# A nanobody against a Bacteroidota nucleotidyltransferase

The target, a nucleotidyltransferase from Bacteroidota: MANNTSDSLLTVCKLLQKYQVLYLLVGGTAVALNGYFRLSINDSGELTDKPDIDVWFNPTYENYFKLIGVIEELDYDVSEYKNEKSPNPHSSFFKLKFDEFSLDLIPQIKAPVKFIDAYKRKDTIEIEGISINVIGYPDLILDKQALGRKKDLDDVQQLKNLKNKN

The starting nanobody, numbered sequentially along its chain: QVQLQESGGGLVQAGGSLRLSCAASGYIFLIAATGWYRQAPGKEREFVAAITRNGKTFYADSVKGRFTISRDNAKNTVYLQMNSLKPEDTAVYYCAALLLFSRTWKYWGQGTQVTVSS

Predicted starting complex, target first:
């Protein structure tokens, strides 16, 4: 438990970098990194929700097997994935539950954008020598609009409000 | 890396008021919430109040109605206004930062003493 909670994003991104996975942080993760997030704290100072990390990976066979290595190094059982005889990266969704966070690895987003094109428009944040690749702001907005739920459209409005302030 | 510096502690008579400040520097964009804990001698550190970067506030039951937490985004500073102080509020007050994607308070200030005399 110690050291795991403050470093969950860095832990994941460090492994993605180590295995040379082409990826973008998306969804609520990208919204939070752009300055908008929700959280609840109880009267003892504890978070009542677990953070979620959303990763869009380039759905090639090469990246798929690199992701299996990442998942295994996160100490998650990968035997089901290693025994799959006919994997299809384009339809492989990984929803991983850890004690302190959840990790979603998805092969596609809702917006009609190809990974390689979005990757060229990415934002990169450097923290402690670790590169953190984030979906570019226009593509994030496009994806939230394509998802279209009230929560997603609220996210869009809040992100636009923050951008207009600075 | 996030650095937190408290100020505003001191000696005050019961019924009085103090305002604590917590200034943040470093990787401040990672801060999701800033909060206050306090620790009296021989006791465990206990939660006092927190404010999220988006302005939502949370309080321990023992301080509701007496303490108000607020933030100044331009100064990257969080304030704890402590009113109607009681001798049992005597403690070292620590500022703490909760980072994005974390469930624990990782960064802590060095603390500021608050002493409430009868």
């Amino acid at each position: 438990m110690a050291n795991n909670t403050s470093d969950s994003l860095l832990t994941v991104c460090k492994l993605l970098q180590k295995y040379q996975v082409l990826y973008l942080l998306v969804g609520g993760t990208a919204v939070a990194l752009n300055g908008y997030f929700r959280l609840s704290i109880n009267d003892s100072g504890e978070l009542t929700d677990k953070p979620d990390i959303d990763v869009w990976f380039n759905p090639t066979y090469e990246n798929y097997f690199k992701l299996i290595g990442v998942i295994e190094e996160l100490d998650y059982d990968v035997s089901e994935y290693k025994n799959e005889k006919s994997p299809n990266p384009h339809s492989s969704f990984f929803k991983l539950k850890f004690d302190e966070f959840s990790l979603d690895l998805i092969p596609q987003i809702k917006a009609p954008v190809k990974f390689i094109d979005a990757y060229k428009r990415k934002d990169t944040i450097e923290i402690e020598g670790i590169s953190i690749n984030v979906i570019g702001y226009p593509d994030l907005i496009l994806d939230k609009q394509a998802l279209g739920r009230k929560k997603d459209l609220d996210d869009v409005q809040q992100l636009k409000n923050l951008k207009n302030k600075n | 890396q996030v650095q937190l510096q408290e100020s505003g502690g001191g000696l005050v008579q019961a019924g009085g008021s103090l305002r604590l400040s917590c200034a943040a520097s470093g990787y401040i964009f990672l801060i999701a919430a800033t909060g206050w804990y306090r620790q009296a001698p021989g006791k465990e550190r206990e939660f006092v109040a927190a404010i999220t970067r988006n302005g939502k506030t949370f309080y321990a039951d023992s301080v509701k109605g007496r303490f108000t937490i607020s933030r100044d985004n331009a100064k990257n500073t969080v304030y704890l206004q402590m009113n109607s102080l009681k001798p049992e509020d005597t403690a070292v007050y620590y500022c703490a930062a909760l980072l994005l994607f974390s469930r624990t308070w990782k960064y802590w200030g060095q603390g500021t003493q608050v002493t409430v005399s009868s």

All structures and binding outcomes here were predicted by computation, and none came from an assay.

## CDR2 and the tip of CDR3

The first candidate, F58S, replaced a CDR2 ring that lay against the target's S40 and I41. The binder was predicted to bind about as before, and the starting design remained the incumbent, the best design so far. Serine only grazed the target's I41, N42 and D43, but a new salt bridge from binder K64 to D43 may have compensated.

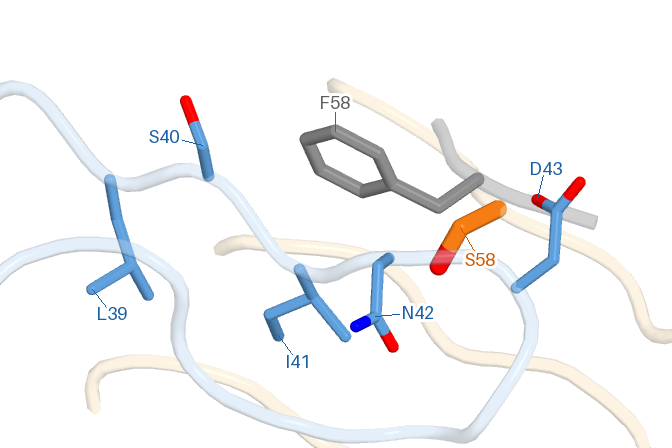
F58S beside target S40, I41, N42 and D43, with the old side chain gray, the new one orange and target residues blue. These views use one predicted model apiece and draw its polar contacts as dashes; some don't hold up in repeat predictions, and the text doesn't count them.

T52D+R53S+S102E altered binder residues that touched the target's L39, F37 and S6, respectively. Introducing these swaps lowered predicted binding, and they were dropped. Binder E102 lost serine's hydrogen bond to the S6 backbone and sat near the target's acidic D7. Repulsion was a plausible cost, though the CDR2 swaps could also have contributed.

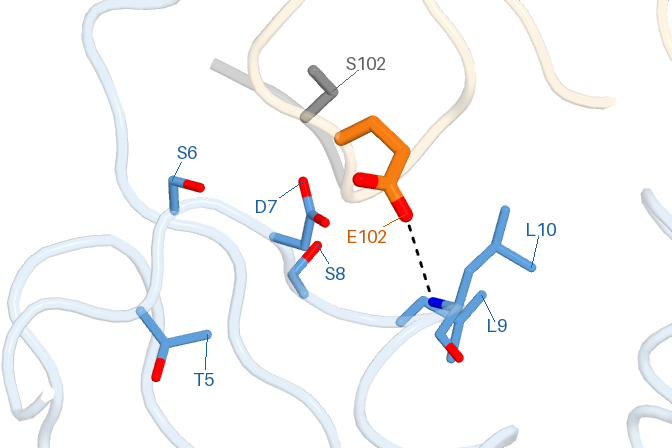
S102E beside target S6, D7 and S8.

In N54V+L100E+S102L, the outgoing asparagine had touched target Y36 and the F37 backbone, the leucine A32 and F37, and the serine S6. The swaps rendered the binder more potent in the prediction, making it the incumbent. In a shifted pose, binder V54 met target Y36 and L162, and binder L102 met L10. Binder E100 kept leucine's contacts, added L39 and hydrogen-bonded to the R38 backbone. Glutamate seemed to suit this loop by offering both a carbon stem and a polar tip, but no swap could be credited alone.

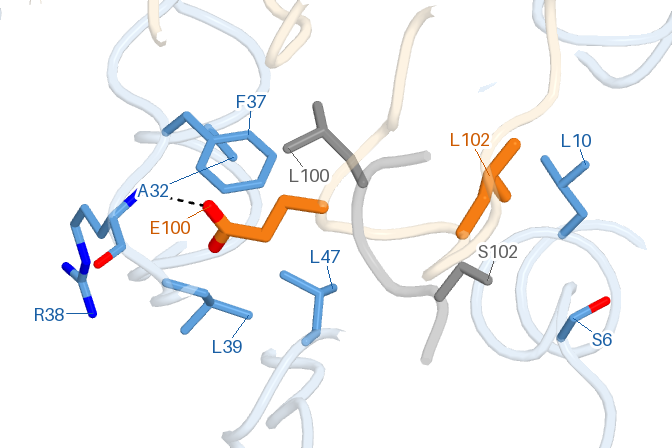
L100E and S102L with target S6, L10, A32, F37, R38 and L39.

L99F+F101S+R103Y changed three CDR3 residues. L99 had skimmed target F37, F101 had rested on L9, L33 and I127, and R103 had hydrogen-bonded to the L47 and D49 backbones. Carrying these swaps, the binder was expected to attach far less firmly, so the incumbent stood. Binder F99 reached I127, but S101 scarcely met the two leucines and Y103 made neither hydrogen bond. Lost hydrophobic cover and polar anchoring probably both mattered.

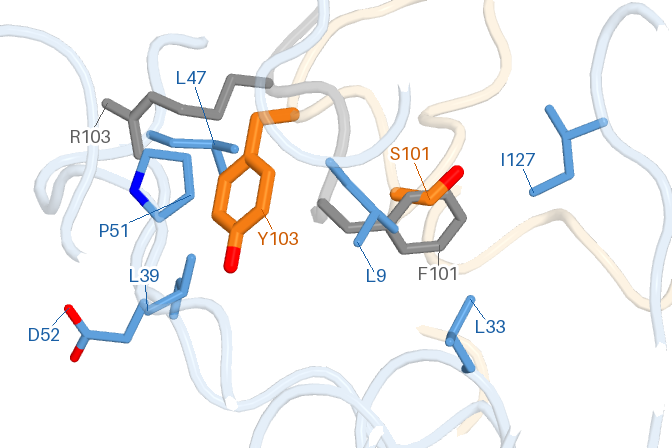
R103Y and F101S with target L9, L33, L47, P51 and I127.

R53V shortened a CDR2 side chain that leaned on the target's L162. With it in place, the modelled binder underperformed the incumbent. Valine only brushed target G35 and L162, and binder Y27 lost its hydrogen bond to the L33 backbone. Arginine's long stem apparently supplied reach that valine lacked.

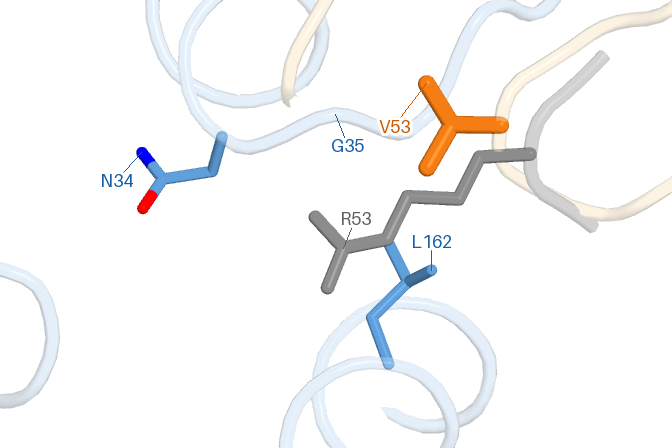
R53V near target N34, G35 and L162.

## CDR3 and the target's N-terminal segment

F101W enlarged the ring resting on target L9, L33 and I127. With this swap, the binder was predicted to bind more avidly, and it became the incumbent. Tryptophan kept both leucine contacts and hydrogen-bonded to target D7, while its backbone bonded to S8. The indole, a broad ring with a hydrogen-bond donor, likely suited a greasy patch with a polar rim.

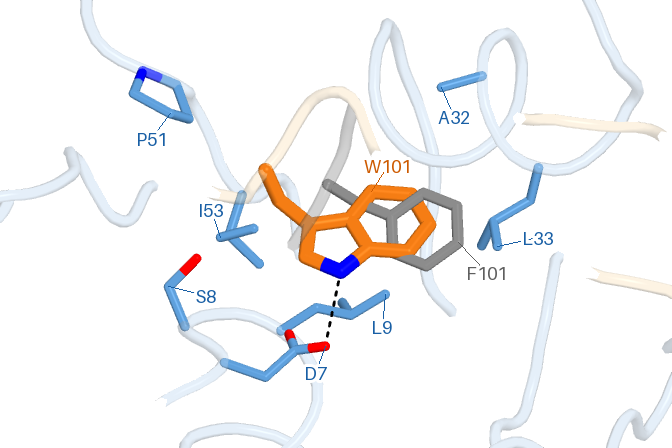
F101W among target D7, S8, L9 and L33.

E100I+W101F+R103P reversed that swap and changed two neighbors. Binder E100 had held the target's R38 backbone, while R103 had bonded to the D49 backbone and formed a salt bridge with the target's own E100. Introducing the three sharply lowered computed binding, and none was kept. The pose shifted, binder I100 and F101 made only packing contacts, and P103 hardly reached the target. Stripping several polar anchors at once was the likely cause.

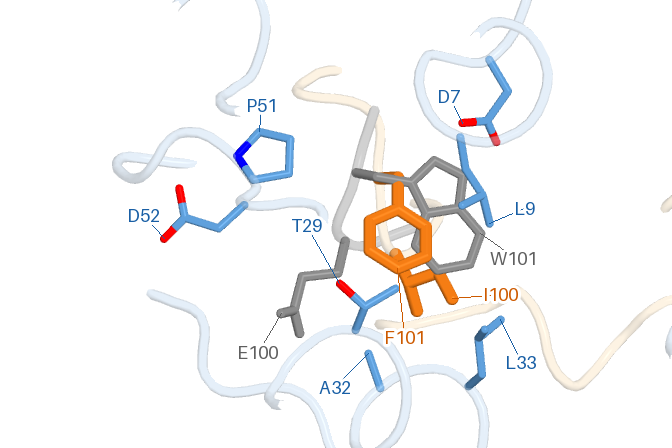
W101F and E100I with target D7, L9, T29, L33 and P51.

A50L+E100I+W101Y replaced an alanine that grazed target I41, the glutamate on the F37–L39 stretch and the tryptophan over L9 and L33. The swaps rendered the binder far less potent in the model and were discarded. No reliable pose emerged, so contacts could not explain the loss.

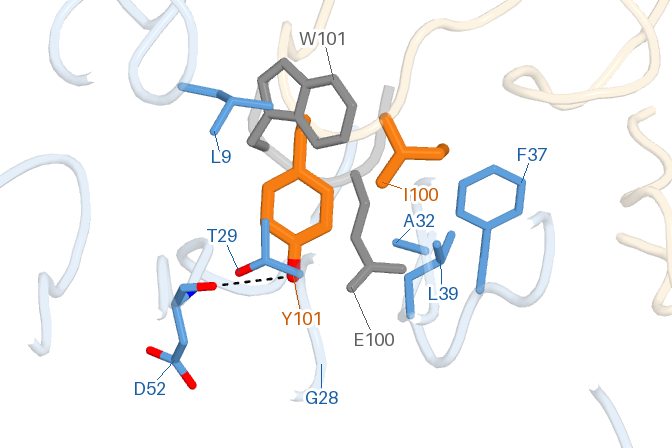
W101Y and E100I with target L9, A32, F37 and L39.

L102S restored the original serine where leucine now lay against target D7. Carrying it, the binder was expected to attach about as firmly, and the incumbent kept its leucine. Serine regained the hydrogen bond to the target's S6 backbone, apparently an even trade. This hinted that the earlier triple swap owed its gain more to N54V or L100E.

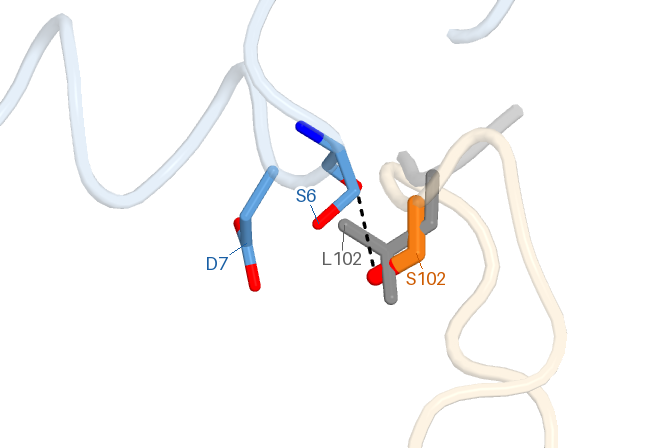
L102S beside target S6 and D7.

## CDR1 and the flanks of the interface

Y27D+E100R+Y107R reversed the charge on the binder's contact with target F37–L39 and removed two tyrosines, hydrogen-bonded to the target's L33 backbone and E128, respectively. With these in place, the modelled binder fell far short of the incumbent. The pose moved, binder R100 bonded to the L33 backbone instead of R38, and neither D27 nor R107 found a steady partner. Any of these changes could have been costly.

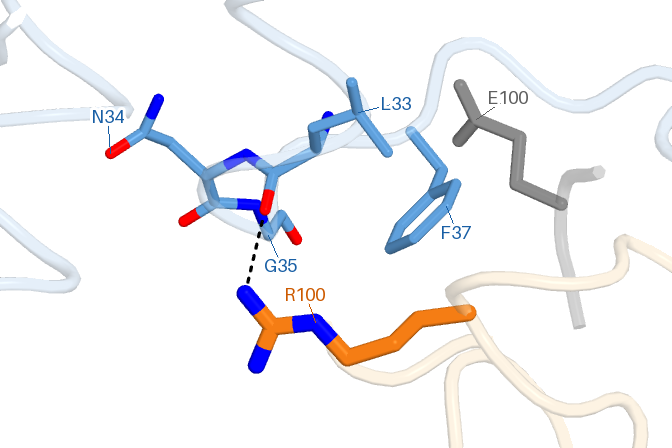
E100R near target L33, G35 and F37, with the old binder laid onto the new pose.

In L30F+L102V+W105F, binder L30 had skimmed target G35, L102 had touched D7, and W105 had lain on I41 while hydrogen-bonding to the G45 backbone. The candidate was predicted to bind much less avidly and was set aside. Binder F30 gained target L33, I125 and I127, but V102 and F105 made only glancing contact. Phenylalanine lacks tryptophan's donor, so the lost G45 bond was one plausible cause.

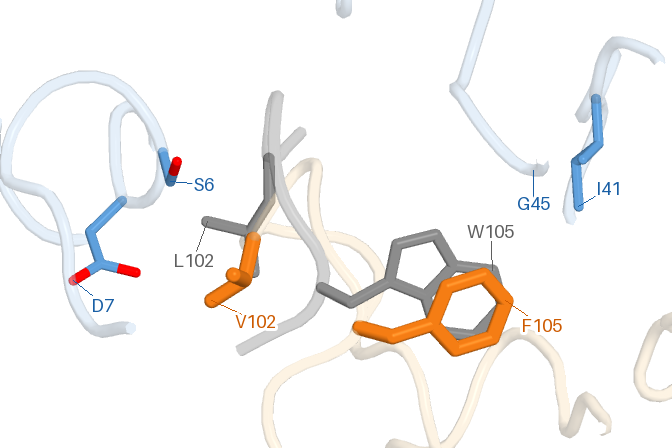
L102V and W105F with target S6, D7, I41 and G45.

E100Y changed only the binder glutamate that touched target A32, F37, L39 and the R38 backbone. Introducing it lowered predicted binding, leaving the incumbent unchanged. Tyrosine kept F37 and L39 but hydrogen-bonded to target D49 instead of R38. A carboxylate facing that loop's backbone seemed the better match.

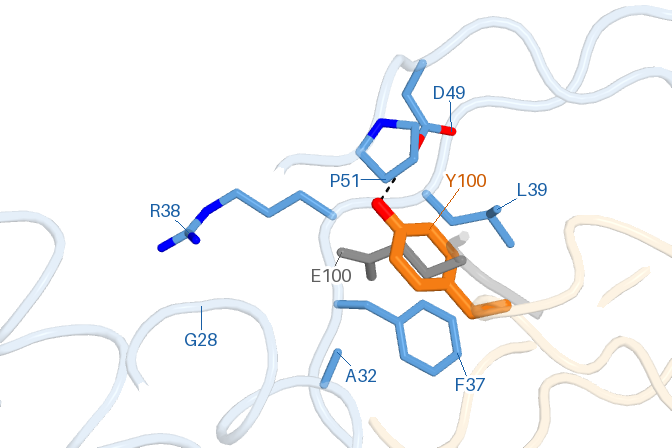
E100Y among target A32, F37, R38, L39 and D49.

R103L removed the arginine that engaged the target's D49 backbone, P51 and E100. It rendered the binder far less potent in the prediction and was not retained. No dependable pose was found, but leucine could supply neither the side-chain hydrogen bond nor the salt bridge, suggesting that this acidic site favored a long cation.

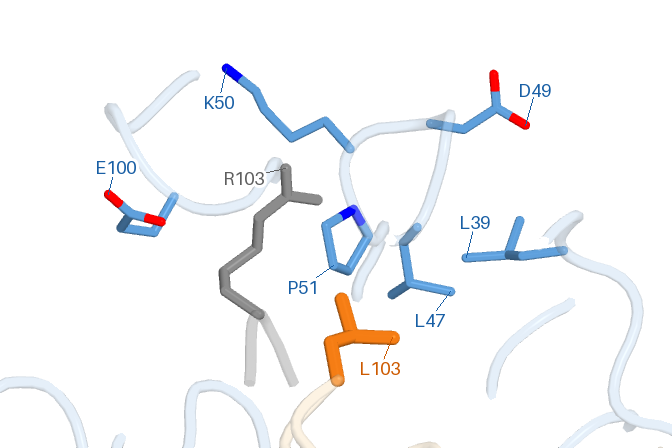
R103L near target D49, P51 and E100, with the variant laid onto the earlier design's pose.

R53V, now in the W101 background, again shortened the side chain on target L162. Carrying it, the binder was expected to attach far less firmly, and arginine stayed. Valine again scarcely reached L162, while hydrogen bonds from binder Y27 to L33 and W101 to D7 disappeared. R53 may therefore have steadied contacts well beyond its own.

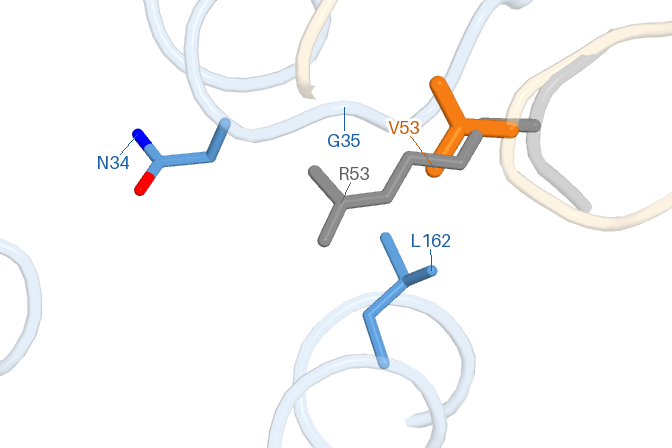
R53V beside target N34, G35 and L162.

## Around the target's F37

L98I moved the branch point of a CDR3 side chain that touched target I41 and L47. With it in place, the modelled binder outperformed the incumbent and succeeded it. Isoleucine kept L47 and traded I41 for F37, while binder K56 gained a hydrogen bond to target S40. Since size was unchanged, a better-fitting shape was the likely reason.

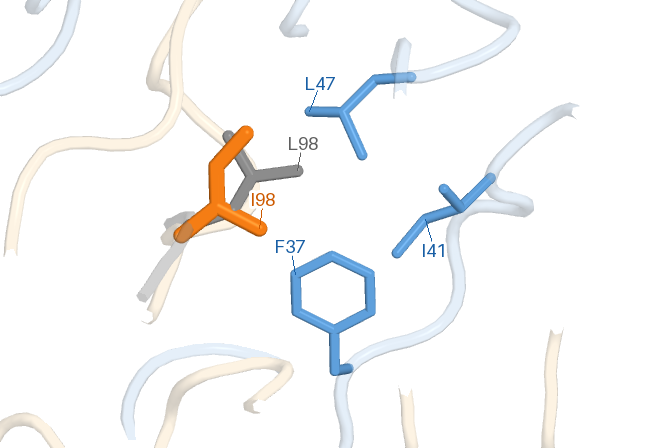
L98I among target F37, I41 and L47.

A33Y put a large ring where a CDR1 methyl group met target F37. The binder was predicted to bind far less avidly, so alanine stayed. Tyrosine touched target F37, I41 and L47 and bonded to the L39 backbone, but binder I31, F47 and K56 each lost a contact. Its bulk may have pushed the surrounding surfaces apart.

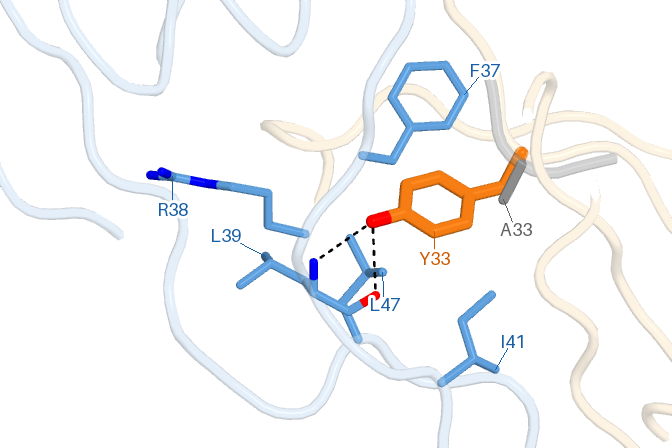
A33Y among target F37, L39, I41 and L47.

## What the target favored

The best design carried N54V+L98I+L100E+F101W+S102L. Its interface was modelled with confidence, and its predicted binding was far better than that of the start.

Its sequence: QVQLQESGGGLVQAGGSLRLSCAASGYIFLIAATGWYRQAPGKEREFVAAITRVGKTFYADSVKGRFTISRDNAKNTVYLQMNSLKPEDTAVYYCAAILEWLRTWKYWGQGTQVTVSS

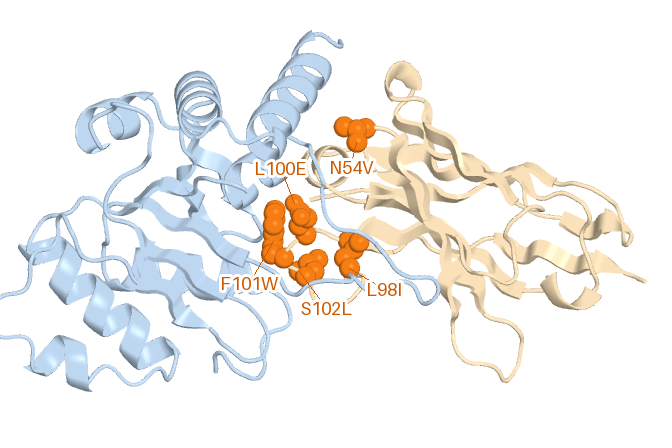
The final complex, with the target pale blue, the binder pale orange and side chains that differ from the start as orange spheres.

The predictions favored a binder anchored by CDR3: tryptophan at 101 over the target's L9 and L33, arginine at 103 toward the target's E100, glutamate at 100 against the R38–L39 backbone, and isoleucine at 98 between F37 and L47. Around these, they favored a small residue at binder position 33 and a long arginine at 53 reaching target L162. Binder V54, Y27 and W105 also belonged to the favored interface, though none was tested alone. Position 58 tolerated phenylalanine or serine, and 102 leucine or serine.

The predictions disfavored bulk at 33, valine at 53, tyrosine at 100, an uncharged residue at 103 and, less certainly, an acid at 102 beside the target's D7. Added hydrophobic contact did not make up for lost polar anchors.